Client: The target is an HPt domain-containing protein from unclassified Chloroflexota. Its site sets greasy aromatic side chains beside a stretch of arginines, histidine and glutamate. How can one minibinder cover the first without stranding the polar groups of the second?

The target sequence is: MRPEDDPPWDADELRAIWEEHRPTTFARVAALERAVVLLAEGRLGDGDARSARREAHSLSGAVSFFGYDEASRIAAELETIFSDATRADPDRLHDMVVKLRSELERLPYTS

The 63-residue starting binder is: PSAISILAKFKGFKAREVIDIFDYGWDVGYDAYLDSEDEDEDEIEIILKNPEIFLIKILKLLN

Modelled complex:
């Protein structure tokens, strides 16, 4: 076991579990992308903001198991922003969801 | 430390089992938190914003 490269458990098993989780994970990313579009259009209602907040929360926990620490951090920040979206910057949110998707498209445990 | 690092310290549990229990508790706990008007909100908020802390609590309950 090489300390600098090895995860603390079976990497092949984790990659298989990640493959099962990917459709749900990217569906959550898409929901956040849609929420950012609604916000930019001035159409993000309270129910939409609550839904986005929940999607961001779910994402932040779920992806942390697969080595996506930056994606987890972005999702947690999105959760906070959608908790009070009245002062959100739509351009910043756009950049955040672009980065979020980009991080999750990398192979797990490659960073 | 990441949730991955913490998970490695709990011998005898399969990763799939821990991840499934975590995912359920993480989502259900958050829904309950959003519906509450509890004064303990600050402590609960810290737990539900930190996957590593939440995982530690789950793993202690499984012992």

Consultant: It begins with nonpolar side chains from helices 1, 2 and 4 around target Phe65, while helix 2 continues past target His57, Arg54 and Arg50. All structures and binding changes here are predictions, not measurements.

Client: What does proline 51 to serine do, in binder helix 4?

Consultant: It brings a large predicted loss. Proline rests against target Gly61, whereas the serine variant has no reliable placement. The ring may supply both a nonpolar surface and a backbone constraint that serine lacks.

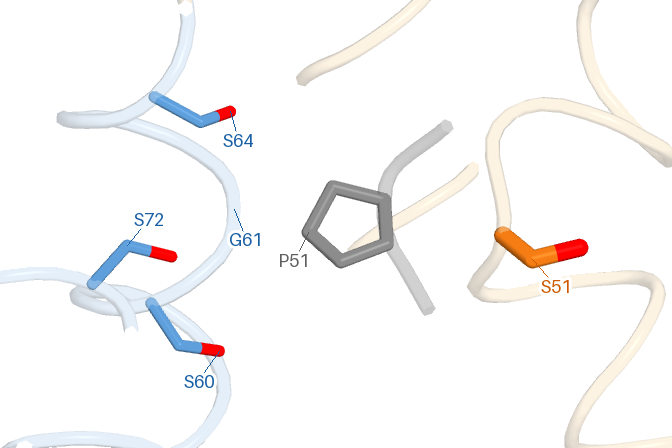
Proline 51 to serine, overlaid on the earlier pose, with the old side chain gray, the new one orange and target residues, including Gly61 and Ser64, blue. Throughout, dashed lines are the polar contacts of just the one model drawn; the description keeps to bonds found in a majority of the models.

Client: What about isoleucine 4 to glutamine, aspartate 35 to glycine and leucine 55 to proline?

Consultant: Together they are predicted to be strongly deleterious. Originally, binder Ile4 and Leu55 both meet target Phe65, and binder Asp35 pairs with target Arg50. No dependable complex emerges afterward. Lost nonpolar cover could be responsible, as could glycine and proline destabilizing helices 2 and 4.

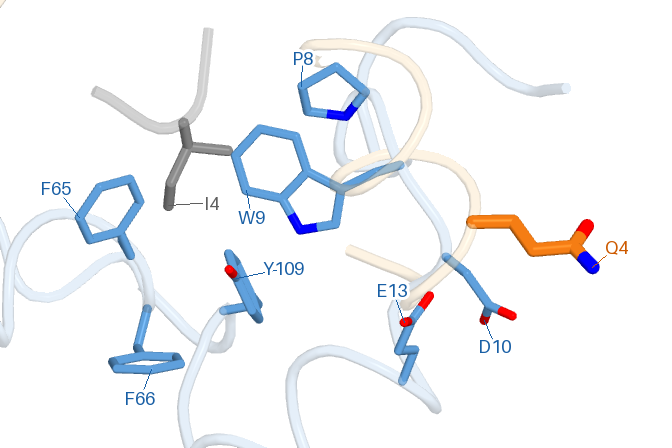
Isoleucine 4 to glutamine, overlaid on the earlier pose, with target Pro8, Phe65, Phe66 and Tyr109.

Client: And alanine 3 to isoleucine, alanine 8 to serine and tryptophan 26 to arginine?

Consultant: That is a predicted loss. In helix 2, arginine keeps hydrogen bonds to target His57 but lacks tryptophan's contact with target Gly61. In helix 1, position 3 leaves target Ser64 and Phe65, and position 8 leaves target Trp9. Binder Ile4 and Pro51 also lose contacts, suggesting a wider shift.

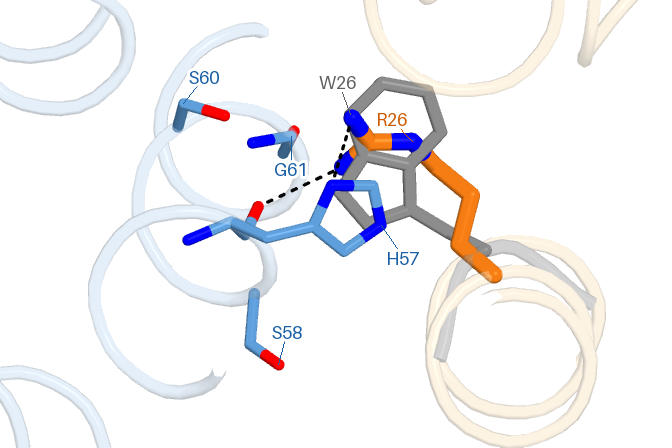
Tryptophan 26 to arginine, beside target His57 and Gly61.

Client: How do aspartate 31 to alanine, tyrosine 33 to phenylalanine and leucine 48 to arginine fare?

Consultant: The predicted loss is large. Binder Asp31 forms a salt bridge with target Arg54, Tyr33 grazes target Arg53, and the Leu48 backbone in helix 3 hydrogen-bonds to target His57. The variant's position is uncertain. Removing an acid and adding a base plausibly suits this arginine-rich surface poorly.

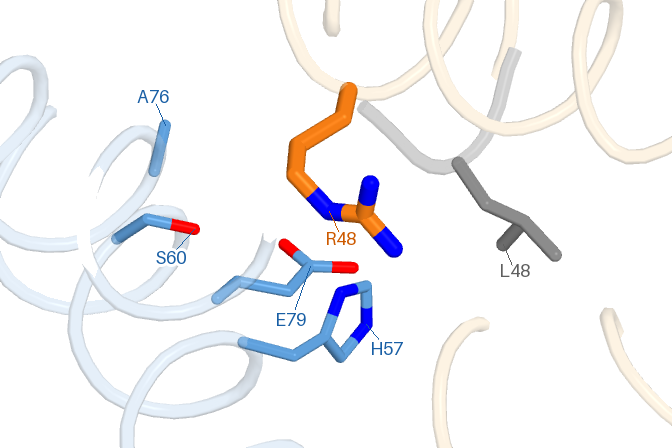
Leucine 48 to arginine, overlaid on the earlier pose, with target His57 and Glu79.

Client: Within helix 2, what of isoleucine 19 to tyrosine, tryptophan 26 to histidine and aspartate 27 to glutamine?

Consultant: They are predicted to be highly deleterious. Binder Ile19 nestles among target Ile17, Phe65 and Phe66, Trp26 covers target His57 and Gly61, and Asp27 hydrogen-bonds to target Ser58. With no trustworthy arrangement for the variant, crowding at 19 and reduced cover at 26 are only possibilities.

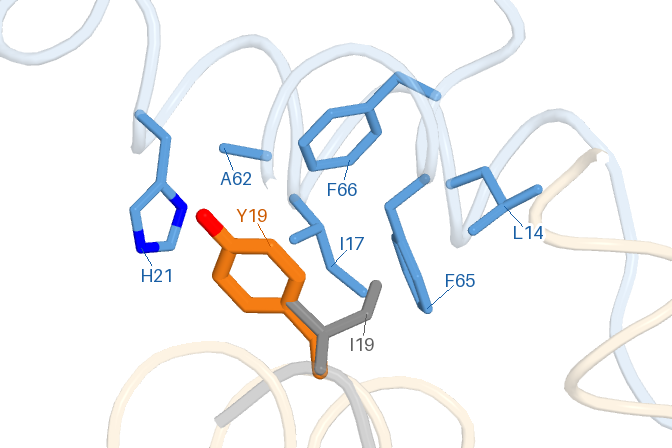
Isoleucine 19 to tyrosine, among target Ile17, Phe65 and Phe66.

Client: What about aspartate 23 to asparagine, in the same helix?

Consultant: This is a predicted gain, and the variant replaces the start as the running best. Aspartate only skims target His21, Ala62 and Phe65, while asparagine settles against Ala62. A neutral amide is probably easier than a charge to shield from water beside this largely nonpolar patch.

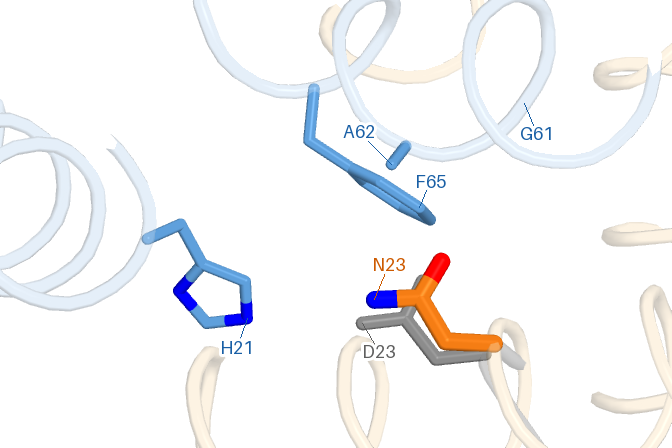
Aspartate 23 to asparagine, near target His21, Ala62 and Phe65.

Client: In helix 1, how about isoleucine 4 to leucine, leucine 7 to methionine and alanine 8 to serine?

Consultant: The set is predicted to be beneficial, and all three carry forward. Methionine lies against target Trp9 and Phe65, where leucine had only glancing contacts, perhaps because its flexible chain reaches farther. Position 4 trades target Trp9 and Leu14 for Pro8 while keeping Tyr109, and position 8 retains only target Pro8. Binder Lys49 also gains a salt bridge to target Glu79, so the credit cannot be assigned.

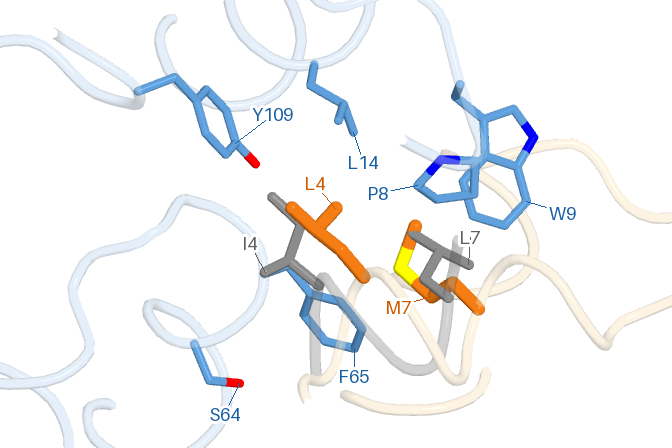
Isoleucine 4 to leucine and leucine 7 to methionine, with target Pro8, Trp9, Phe65 and Tyr109.

Client: And phenylalanine 22 to tyrosine, in helix 2?

Consultant: A large predicted loss follows. Both rings contact target Gly61 and Phe65, and tyrosine adds a hydrogen bond to the Gly61 backbone. Other contacts come and go without clearly explaining the result. Burying the hydroxyl may cost more than its bond repays.

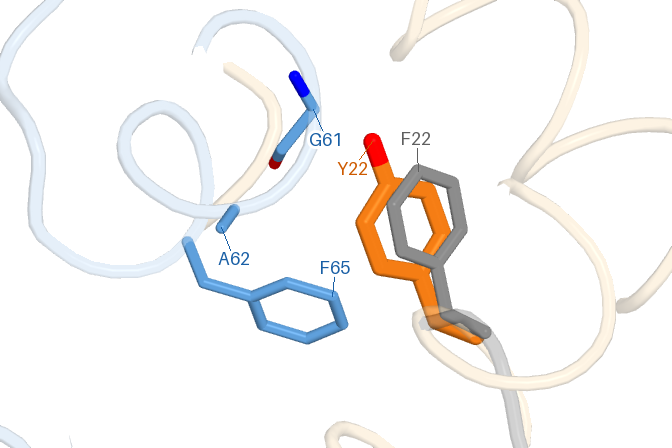
Phenylalanine 22 to tyrosine, beside target Gly61, Ala62 and Phe65.

Client: What comes of serine 5 to alanine, alanine 32 to glutamate and tyrosine 33 to tryptophan?

Consultant: They are predicted to be neutral, so the running best stands. Binder positions 5 and 32 make no lasting target contact before or after, and either ring at 33 merely brushes target Arg53. These positions appear peripheral.

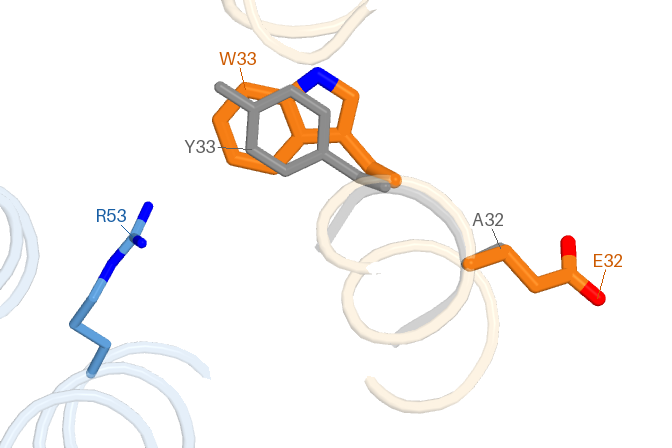
Tyrosine 33 to tryptophan and alanine 32 to glutamate, with target Arg53.

Client: How about serine 8 to phenylalanine, tyrosine 30 to arginine and leucine 55 to glycine?

Consultant: This variant shows a large predicted loss. Binder Tyr30 lies along target Arg53, Arg54 and His57 and hydrogen-bonds to target Glu79, while Ser8 and Leu55 meet target Pro8 and Phe65, respectively. The variant cannot be placed with confidence. Arginine may be repelled there, and glycine removes nonpolar cover.

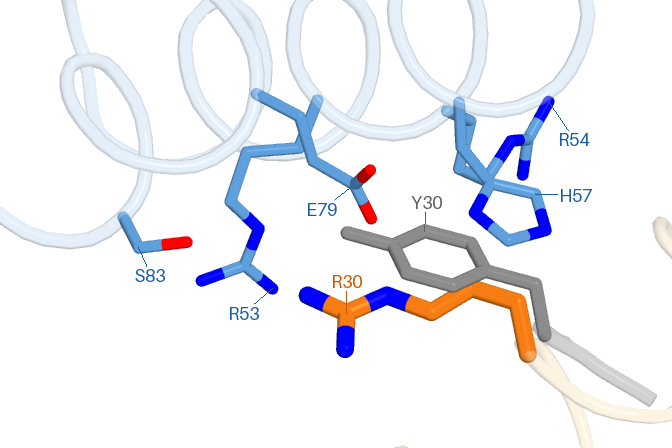
Tyrosine 30 to arginine, near target Arg53, Arg54 and Glu79.

Client: And alanine 3 to isoleucine, alanine 15 to serine and glycine 29 to lysine?

Consultant: They give a predicted gain and join the running best. Binder Ile3 adds target Ser64 to the Phe65 contact that alanine makes. In helix 2, Ser15 exchanges target Trp9 for faint contacts with Glu13, Leu14 and Ile17. Position 29 has no steady contact either way, though lysine may stabilize the helix. Ile3 also appears in an earlier losing variant, so its own contribution is unresolved.

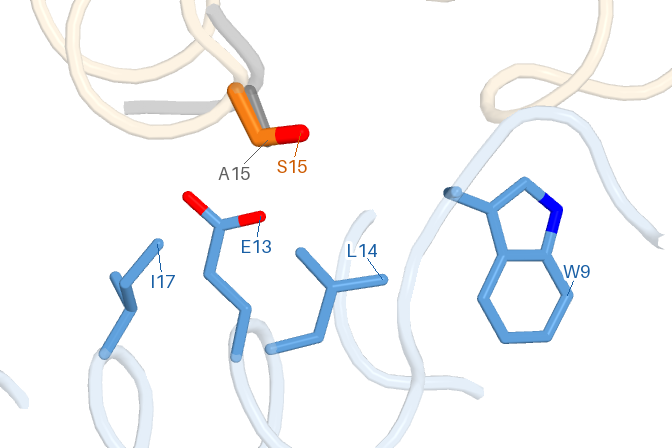
Alanine 15 to serine, with target Trp9, Glu13, Leu14 and Ile17.

Client: What of leucine 4 to phenylalanine, phenylalanine 22 to tryptophan and leucine 34 to isoleucine?

Consultant: That combination is predicted to be strongly deleterious. Binder Leu4 touches target Trp9 and Tyr109, Phe22 touches target Gly61 and Phe65, and Leu34 touches target Arg50. No convincing complex remains, possibly because the larger rings overfill their spaces.

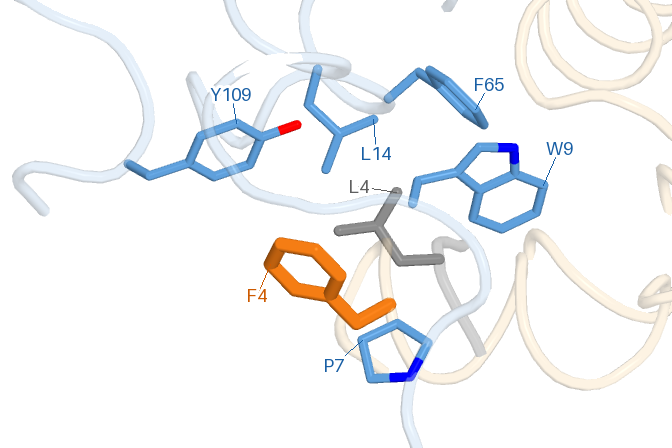
Leucine 4 to phenylalanine, near target Trp9 and Tyr109.

Client: How do serine 15 to methionine, tryptophan 26 to alanine and leucine 48 to tyrosine compare?

Consultant: They produce a large predicted loss. Binder Ser15 is only lightly engaged, but Trp26 and Leu48 both press against target His57 and hydrogen-bond to it. The new contacts cannot be established. Alanine would presumably leave a gap where the indole sits, though that replacement is not isolated.

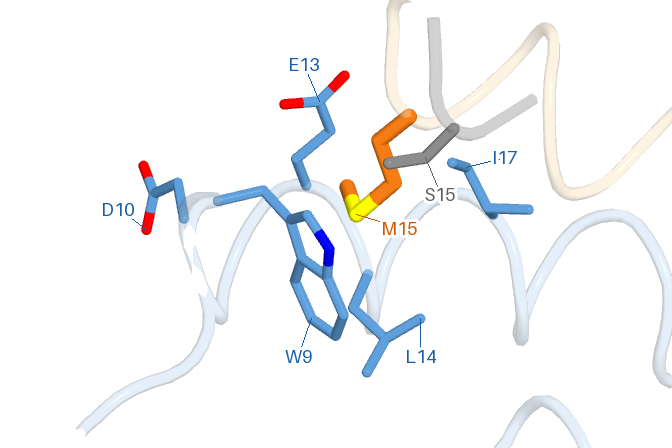
Serine 15 to methionine, with target Trp9, Glu13 and Ile17.

Client: What about leucine 4 to glycine, leucine 48 to arginine and leucine 55 to lysine?

Consultant: The predicted loss is again large. These leucines cover target Trp9 and Tyr109, His57, and Phe65, respectively, and without them the binder finds no well-defined seat. Glycine offers no side chain, and charges are likely poor substitutes against these rings.

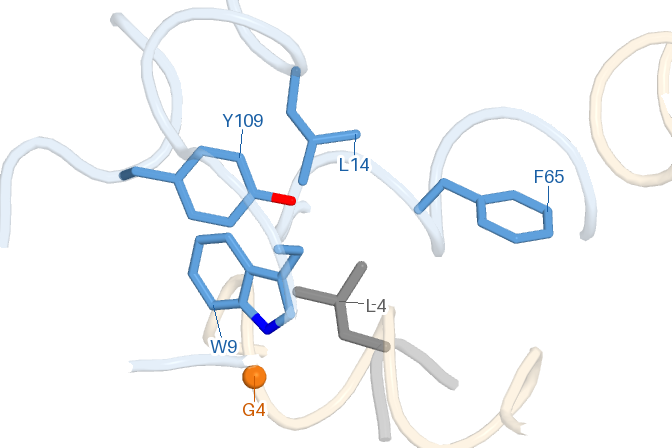
Leucine 4 to glycine, overlaid on the earlier pose, with target Trp9 and Tyr109.

Client: And tyrosine 30 to asparagine alone, in helix 2?

Consultant: It is predicted to be highly deleterious, leaving the binding geometry unresolved. Tyrosine offers a broad face to target Arg53, Arg54 and His57 and a hydroxyl to Glu79. Asparagine can hydrogen-bond too, but is probably too short to do either job here.

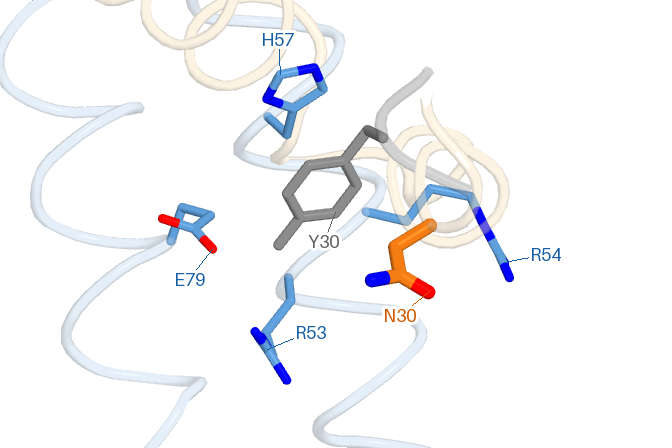
Tyrosine 30 to asparagine, overlaid on the earlier pose, with target Arg53, Arg54, His57 and Glu79.

Client: What happens with methionine 7 to phenylalanine, isoleucine 19 to leucine and aspartate 27 to asparagine?

Consultant: The result is a large predicted loss. Binder position 7 moves from target Phe65 to Trp9, and Leu19 keeps target Phe65 but loses Ile17 and Phe66. Asn27 preserves the hydrogen bond to target Ser58, while binder Asn23 and Leu55 lose their packing. Side-chain shape seems to matter even when nonpolar character is kept.

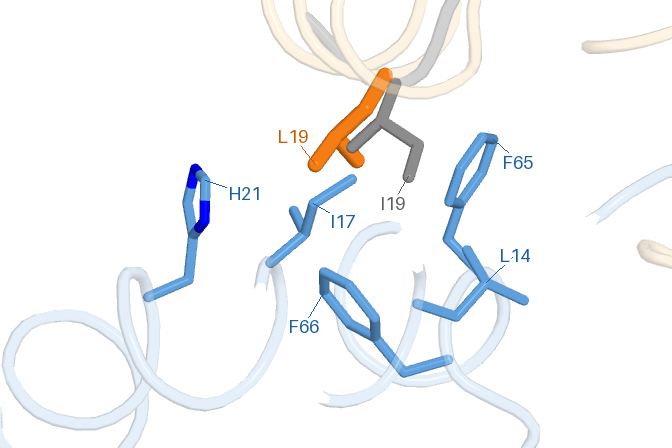
Isoleucine 19 to leucine, among target Ile17, Phe65 and Phe66.

Client: How about tryptophan 26 to glutamine, aspartate 27 to tyrosine and tyrosine 30 to glutamine?

Consultant: These are predicted to be strongly deleterious. The original helix 2 residues hydrogen-bond to target His57, Ser58 and Glu79, respectively, and the variant has no credible bound orientation. Glutamines probably cannot replace the two rings' surfaces, and tyrosine may crowd target Ser58.

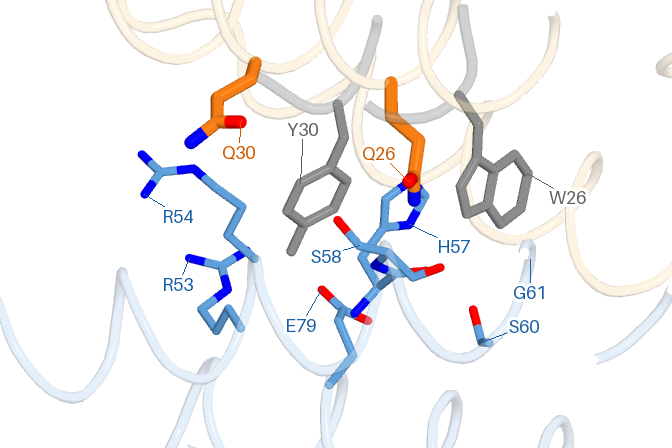
Tryptophan 26 to glutamine and tyrosine 30 to glutamine, overlaid on the earlier pose, with target His57, Gly61 and Glu79.

Client: Which design is best overall?

Consultant: The running best, with a confidently modelled interface and a large predicted gain over the start, is: PSILSIMSKFKGFKSREVIDIFNYGWDVKYDAYLDSEDEDEDEIEIILKNPEIFLIKILKLLN

It carries alanine 3 to isoleucine, isoleucine 4 to leucine, leucine 7 to methionine, alanine 8 to serine, alanine 15 to serine, aspartate 23 to asparagine and glycine 29 to lysine.

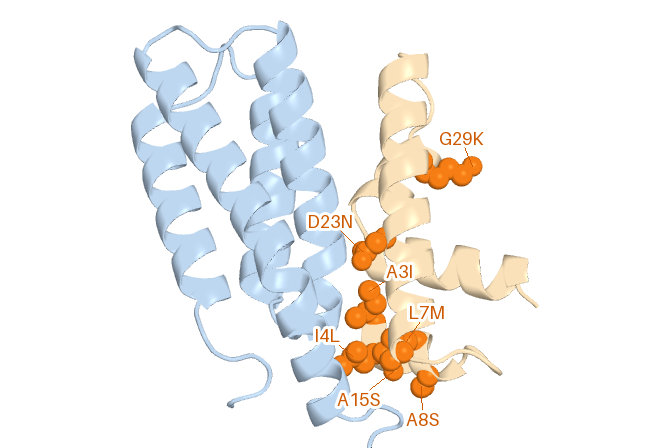
The whole final complex, with the target pale blue, the binder pale orange and side chains that differ from the start as orange spheres.

Client: So what does this target want from a binder?

Consultant: The predictions favor closely fitted nonpolar side chains around target Phe65, supplied by binder Ile3, Met7, Ile19, Phe22 and Leu55, with Leu4 against target Trp9 and Tyr109. Around target His57, they favor the binder's broad Trp26 and Tyr30 rings alongside Leu48. The best design also keeps polar partners: binder Arg16, Asp27, Asp31, Asp35 and Lys49 meet target Glu20, Ser58, Arg54, Arg50 and Glu79, respectively, although none is tested alone.

Single replacements give the clearest preferences in the binder: phenylalanine over tyrosine at 22, a neutral amide over an acid at 23, tyrosine over asparagine at 30 and proline over serine at 51. More tentatively, the combined variants argue against bulkier rings in the nonpolar patch, smaller residues at 26, glycine or proline replacing helical contact residues, and new positive charge near the target's arginines.